# A nanobody against an SRPBCC family protein

An arginine stood out among the largely hydrophobic residues of the site on this target, an SRPBCC family protein. Projecting from a helix, it offered both hydrogen-bond donors and a long side chain to pack against.

Target sequence: MARNRRLILSSPSEVWSLLSDGHRYGEWVTGTQRILAADAHWPEVGARLEVRLGTGPLTIDDTCVVRICEPRRRLELEAKADPFGAARIAMNLIPWGENTLFVLDWHPLLGPGTRMHGFPVDYFVKLRNGMMLTKLARIAVREHGAEPAGRDAPEPPQGPSRALPG

Starting nanobody: QVQLVESGGGLVQAGGSLRLSCAASGFTSSIPLMNWFRRAPGKEREFVAAISWGGDITFYTDSVQGRFTISRDHAKNTVSLQMNSLRPEDTAVYYCAALLSLWLNYFLYWGQGTRVTVSA

Residues are numbered sequentially along each chain, without an antibody numbering scheme. Every structure and binding outcome described here was computed, and none was measured.

In the starting model, the binder's CDR3 loop met that arginine, Arg128, and the nonpolar residues nearby. Framework side chains, joined by parts of the CDRs, covered the target loop from Met116 to Pro120. Each variant was compared with the baseline, the best design up to that point.

## 1. T28H + N105E

Binder Thr28, in CDR1, grazed target Thr55. Asn105, in CDR3, hydrogen-bonded to the backbone of target Ala79 and rested on Ala87. As long as both mutations were included, the binder was predicted to underperform the baseline, and they were dropped. No reliable pose emerged. Glutamate is longer than asparagine and lacks its donor group, which may have mattered beside the target backbone.

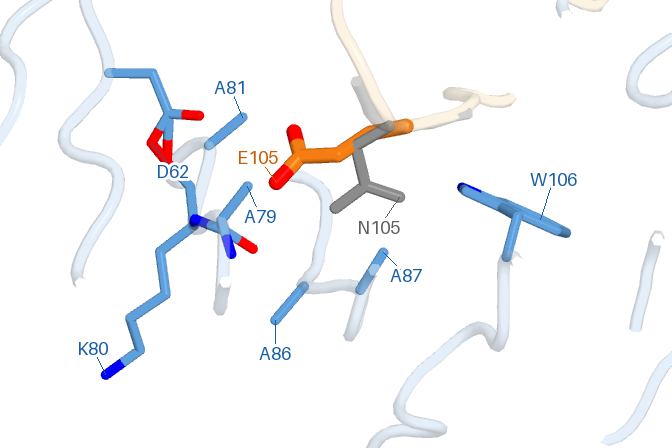
N105E near target Ala79 and Ala87, with the old side chain gray, the new one orange and target residues blue. Each close-up shows one of several predicted models, with close polar atoms joined by dashes; the discussion ignores those that don't recur across predictions.

## 2. P32A + F107K

Binder Pro32 lay against target Phe124, and Phe107 in CDR3 covered target Ala81, Phe84 and Gly85. Against the target, the pair made for a better predicted binder and became the baseline.

Ala32 had no steady partner, and Lys107 only brushed target Asp82 and Leu110. Elsewhere, binder Phe27 gained target Leu53, Gly54 and Leu58, while binder Tyr106 lost its hydrogen bonds to Arg128 and Asn129. The new CDR1 packing, or a positive charge near Asp82, may have outweighed the losses, but neither mutation could be credited alone.

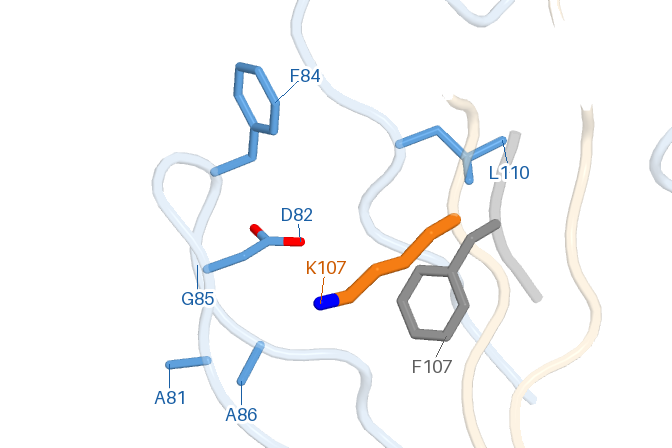
F107K beside target Ala81, Asp82, Phe84 and Leu110.

## 3. N105P + Y106F

Binder Asn105 touched target Ala87, and neighbouring Tyr106 lay against target Trp106, Val125 and Arg128. Assuming the binder acquired both mutations, the complex was expected to be far less stable, so the baseline stood. The variant could not be placed with confidence. Proline restricts the backbone and removes its amide hydrogen, so it may have distorted CDR3.

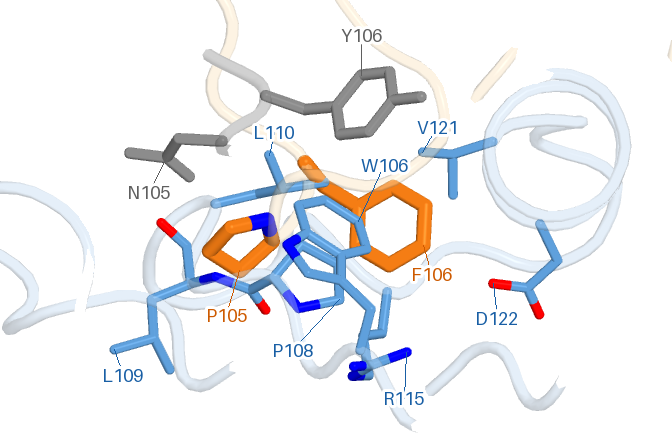
N105P + Y106F laid onto the baseline pose, near target Trp106, Pro108 and Val121.

## 4. N105D + K107F

Binder Asn105, on target Ala87, became acidic, while Lys107, at the edge of target Asp82 and Leu110, reverted to phenylalanine. With these included, the binder was predicted to fall short of the baseline.

Phe107 recovered its earlier partners, and Asp105 touched target Ala86 and hydrogen-bonded to the Ala87 backbone. These contacts did not explain the decline, although a more negative loop may have been unwelcome near target Asp82.

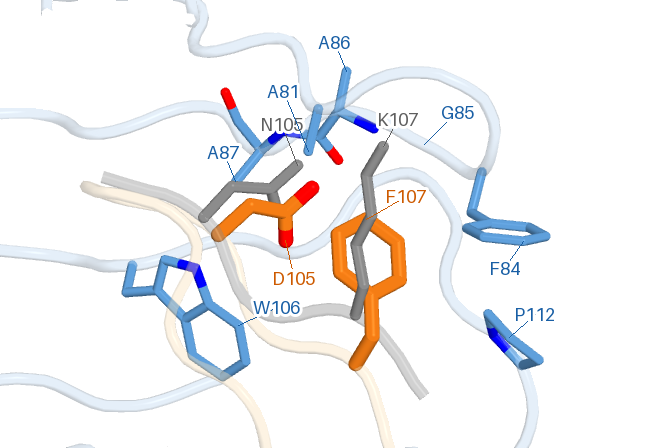
N105D + K107F with target Ala81, Phe84, Ala86 and Ala87.

## 5. N105L + K107P + L108G

In CDR3, Asn105 contacted target Ala87, Lys107 skimmed Asp82 and Leu110, and Leu108 leaned on target Phe119. The three mutations made for a worse binder in the prediction and were discarded.

The nanobody adopted a different pose, with Leu105 loosely touching the target's Phe119 region, Pro107 on target Met116 and Gly108 lacking a stable contact. A rigid proline beside a flexible glycine probably changed the loop's preferred shape.

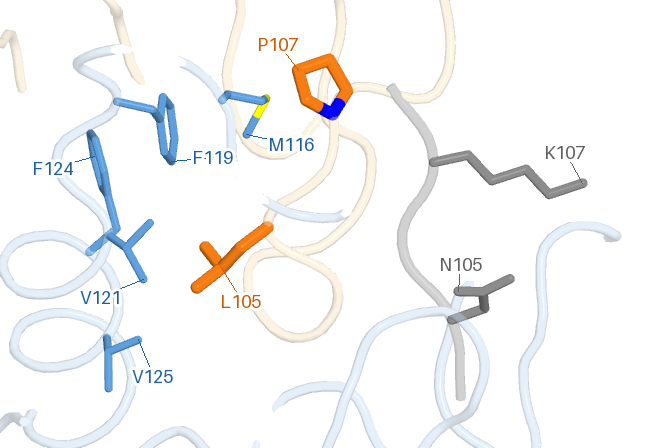
N105L + K107P near target Met116, Phe119 and Phe124, with the old binder laid onto the new pose.

## 6. S101F + N105P + Y106D

Binder Ser101 hydrogen-bonded to target Arg128, Asn105 met Ala87, and Tyr106 sat against target Trp106, Val125 and Arg128. Once the binder acquired all three mutations, the computed complex was far less stable, and the set was rejected. No dependable pose was found. Added bulk, a constrained backbone and a charge in place of an aromatic ring were all plausible causes.

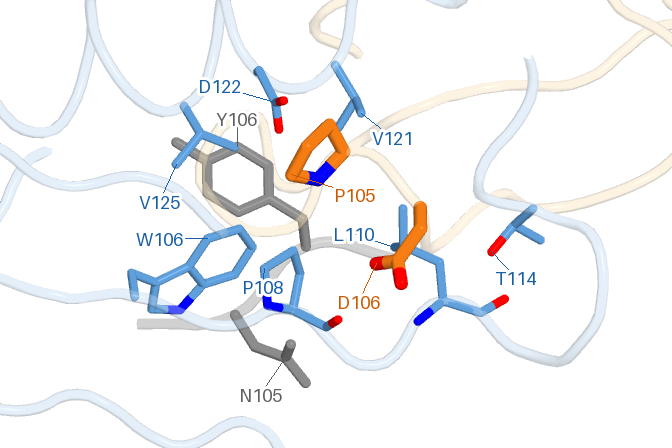
N105P + Y106D laid onto the baseline pose, near target Trp106, Asp122 and Val125.

## 7. L99I + K107H

Both CDR3 residues made only glancing contacts, Leu99 with target Leu110 and Val121, and Lys107 with target Asp82 and Leu110. As long as it carried this pair, the binder was predicted to trail the baseline by a wide margin.

Ile99 still grazed Val121, and His107 hydrogen-bonded to the Asp82 backbone. Binder Leu108 traded target Phe119 for Phe84. That exchange or the loss of lysine's charge may have contributed, but the contacts did not account for so large a drop.

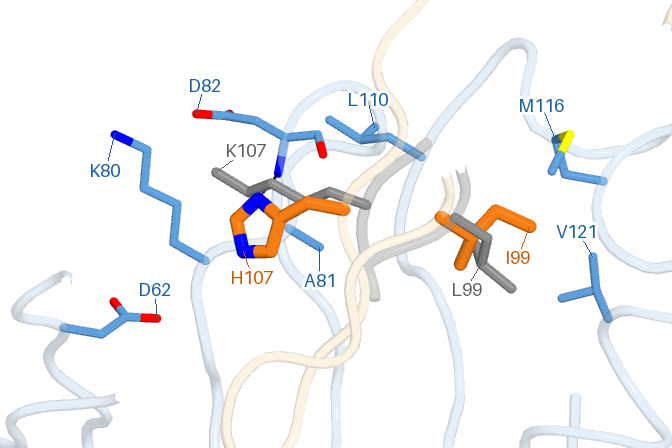
L99I + K107H with target Asp82, Leu110 and Val121.

## 8. N35M + L102I + L104F

Binder Asn35 touched target Phe119, Leu102 touched Leu53, and Leu104 fitted against target Cys64 and Ile89. Against the target, this combination made for a worse modelled binder and was not kept.

Met35 moved to target Val121, Ile102 retained Leu53, and Phe104 reached target Trp28, Val29, Ile89 and Met132. However, binder Phe37 and Leu108 lost Phe119, and binder Phe47 lost Gly118. The larger side chains may have unsettled the fit over that target loop.

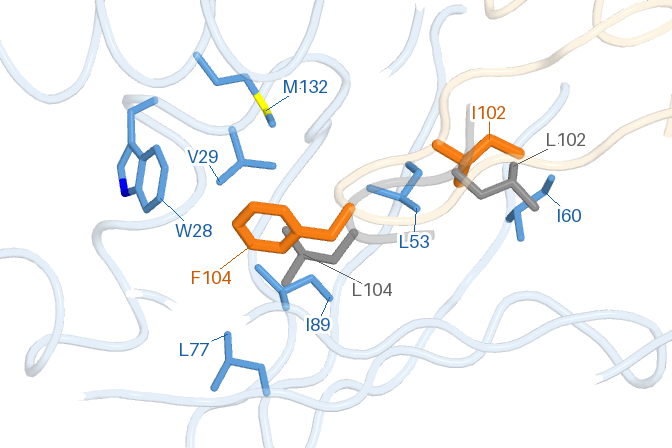
L102I + L104F among target Trp28, Val29, Leu53, Ile89 and Met132.

## 9. L102D + Y106F

Binder Leu102 rested on target Leu53, and Tyr106 on target Trp106, Val125 and Arg128. Assuming both mutations, the complex was predicted to be less stable, leaving the baseline in place.

Asp102 still touched Leu53 but lay close to target Asp62, suggesting repulsion between like charges. Phe106 kept Val125 and Arg128 while exchanging target Trp106 for Val121 and Phe124, which may also have carried a cost.

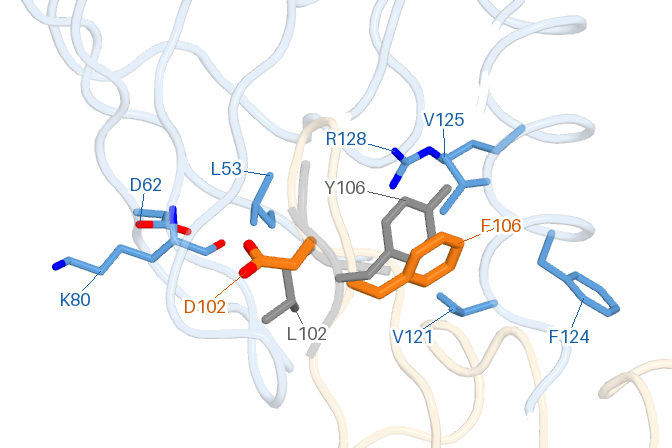
L102D + Y106F with target Leu53, Asp62, Phe124 and Arg128.

## 10. A32E + S101P + W103H

Binder Ala32 had no regular partner, and Ser101 bonded to target Arg128. Trp103, in CDR3, filled a pocket formed by target Tyr25, Val29, Thr32, Leu49, Val51, Leu53 and Cys64. With these mutations included, the binder was expected to underperform the baseline severely.

Its placement was uncertain. The smaller, more polar histidine probably suited this greasy pocket poorly, and proline may have bent the loop leading into it.

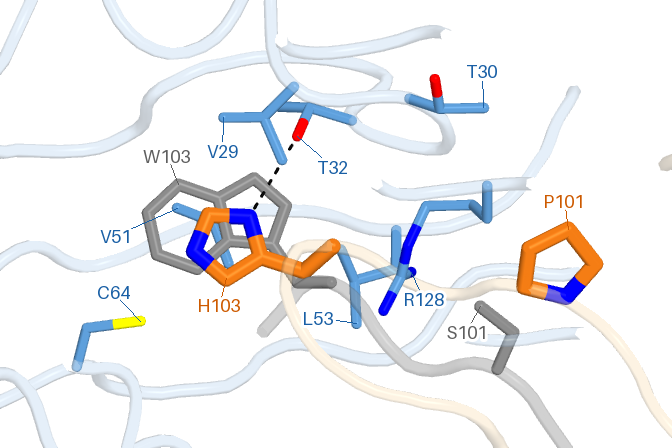
S101P + W103H near target Val29, Thr32, Val51 and Arg128.

## 11. S29G + L33R

In CDR1, Ser29 lightly touched target Gly54 and Thr55, while Leu33 lay on target Pro120 and Phe124. The pair made for a far worse predicted binder and was set aside. No convincing pose remained. Arginine would have brought a charge onto a nonpolar patch, a likely penalty, although glycine may also have loosened the loop.

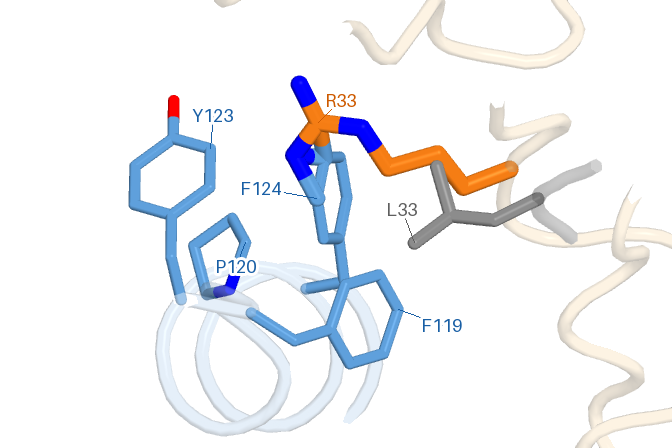
L33R beside target Phe119, Pro120, Tyr123 and Phe124.

## 12. A32E + L108A

Binder Ala32 made no lasting contact, whereas Leu108 pressed against target Phe119. Assuming the binder acquired both mutations, the modelled complex was far less stable, and the baseline was retained. The binding geometry could not be resolved. Shortening the leucine may have removed useful cover from Phe119, but its effect was not separated from that of the glutamate.

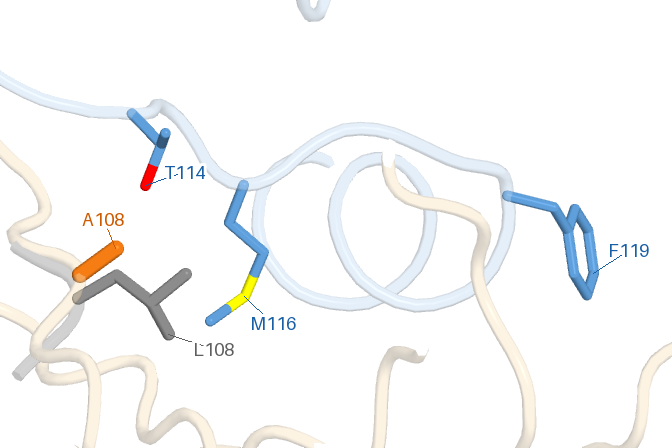
L108A near target Thr114, Met116 and Phe119.

## 13. A32E + S101A

Binder Ala32 again had no steady contact to lose, while Ser101 held its hydrogen bond to target Arg128. As long as both mutations were included, the binder was predicted to outbind the baseline, and both were carried forward.

Ala101 packed against Arg128, which Glu32 only just reached. In the framework, Phe37 and Arg45 gained target Thr114, and Arg45 paired backbone to backbone with target Arg115. The serine's hydrogen bond thus appeared dispensable. Because Glu32 was tolerated here, its companion mutations were the likelier causes of the losses in variants 10 and 12.

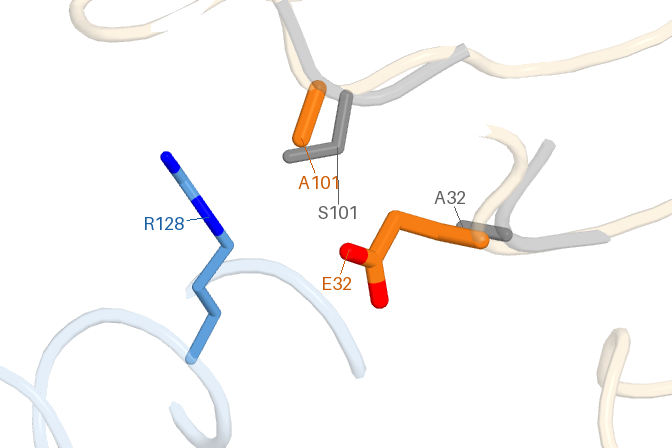
A32E + S101A beside target Arg128.

## 14. S52M + Y106V

Binder Ser52, in CDR2, touched target Phe124. Tyr106 lay against target Trp106, Val125 and Arg128, hydrogen-bonding to the last. Against the target, these mutations made for a worse computed binder and were dropped.

Met52 found no consistent partner, and Val106 kept only target Trp106. The short, branched valine probably could not span the surface that the tyrosine ring had covered.

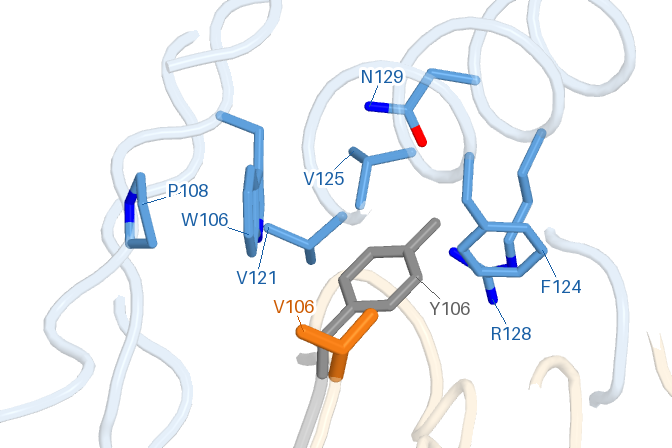
Y106V with target Trp106, Val125, Arg128 and Asn129.

## 15. E32P + S52M + W103F

Binder Glu32 grazed target Arg128, Ser52 met Phe124, and Trp103 occupied the hydrophobic pocket with a hydrogen bond to target Thr32. With all three mutations acquired, the complex was predicted to be more stable, and this variant became the baseline.

The pose shifted. Phe103 lost Thr32 but kept the rest of the pocket and added a backbone hydrogen bond to target Asp62. Met52 now lay across target Tyr123 and Phe124, and the restored Pro32 brushed Phe124. Binder Phe27 lost its packing, while Thr28 gained target Thr59 and Leu99 gained Phe124. The smaller ring may have let the nanobody settle where methionine could reach the helix, although no mutation was tested alone.

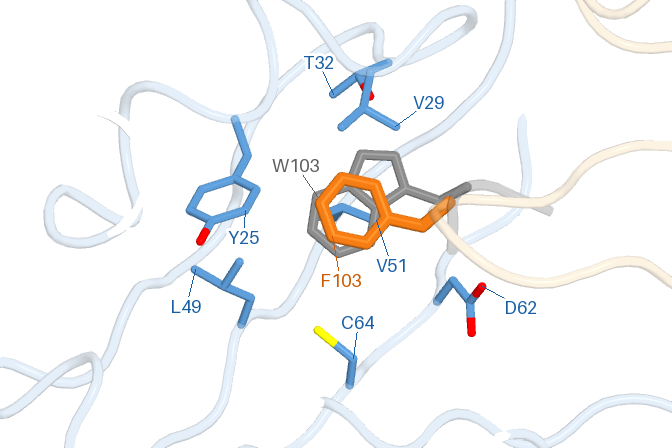
W103F among target Tyr25, Val29, Thr32, Val51, Asp62 and Cys64.

## 16. F103D + L104F

Binder Phe103 sat in the pocket, with adjacent Leu104 against target Val29, Ile89 and Met132. As long as this pair was present, the binder was predicted to fall far below the baseline. No trustworthy pose resulted. Burying a carboxylate among nonpolar residues and near target Asp62 was the likely problem, perhaps compounded by extra bulk at binder position 104.

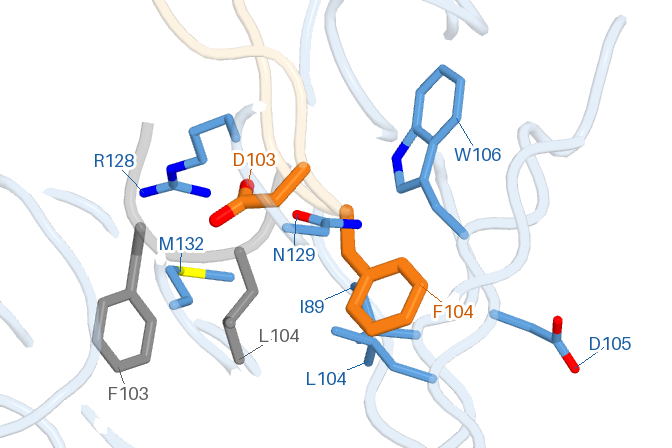
F103D + L104F laid onto the baseline pose, near target Ile89, Trp106, Arg128 and Met132.

## 17. F59Y + L99W

Binder Phe59, in CDR2, contacted target Pro120 and Tyr123, while Leu99 met target Phe119, Val121 and Phe124. The two mutations made for a worse predicted binder and were not adopted.

Tyr59 kept only Pro120, and Trp99 extended to target Val125. Binder Tyr106 lost both Phe124 and its hydrogen bond to target Asn129, suggesting that the large indole had crowded an existing interaction.

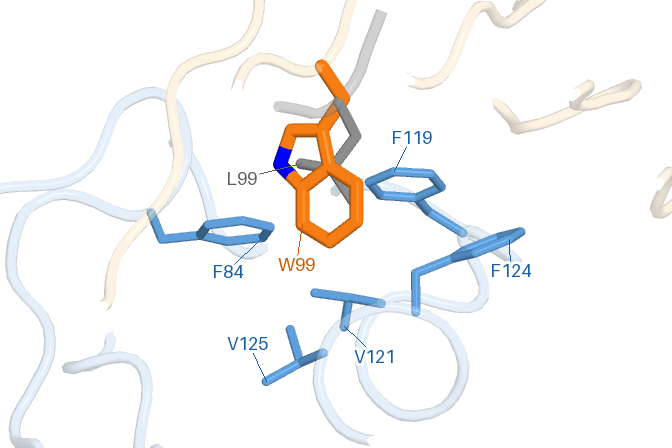
L99W with target Phe119, Val121, Phe124 and Val125.

## The final design and the target's preferences

Variant 15 was the best design overall and was predicted to bind far better than the starting nanobody. Its net changes were S52M + S101A + W103F + F107K, position 32 having returned to proline.

Final sequence: QVQLVESGGGLVQAGGSLRLSCAASGFTSSIPLMNWFRRAPGKEREFVAAIMWGGDITFYTDSVQGRFTISRDHAKNTVSLQMNSLRPEDTAVYYCAALLALFLNYKLYWGQGTRVTVSA

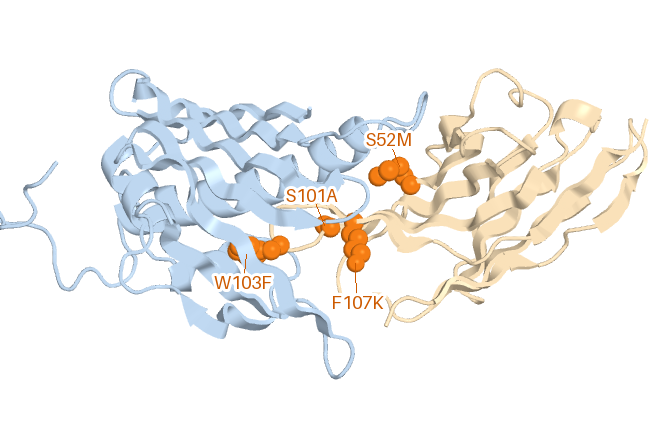
The whole final complex, with the target pale blue, the binder pale orange and side chains that differ from the start as orange spheres.

In the confidently modelled final interface, CDR3 carried much of the contact. The predictions favored a nonpolar aromatic ring at binder position 103 for the pocket around target Val29 and Val51, flanked by leucines at 102 and 104. Around target Arg128, they favored a small residue at 101, hydrogen bonds from the loop backbone and tyrosine at 106. Asparagine at 105 supplied hydrogen bonds to target Ala79 and Trp106. Every variant that replaced binder Lys107 fared worse, despite that residue's sparse contacts.

The target surface from Met116 to Phe124 called for hydrophobic cover. The binder provided it through Leu33, Leu99 and Leu108, the CDR2 residues Met52 and Phe59, and the framework aromatics Phe37, Phe47 and Trp110.

The predictions disfavored charges at binder positions 33, 102, 103, 105 and 106, prolines within CDR3, larger side chains at 99 and 104, and shorter ones at 106 and 108. Because the mutations always came in groups, each of these preferences remained an inference from combined changes.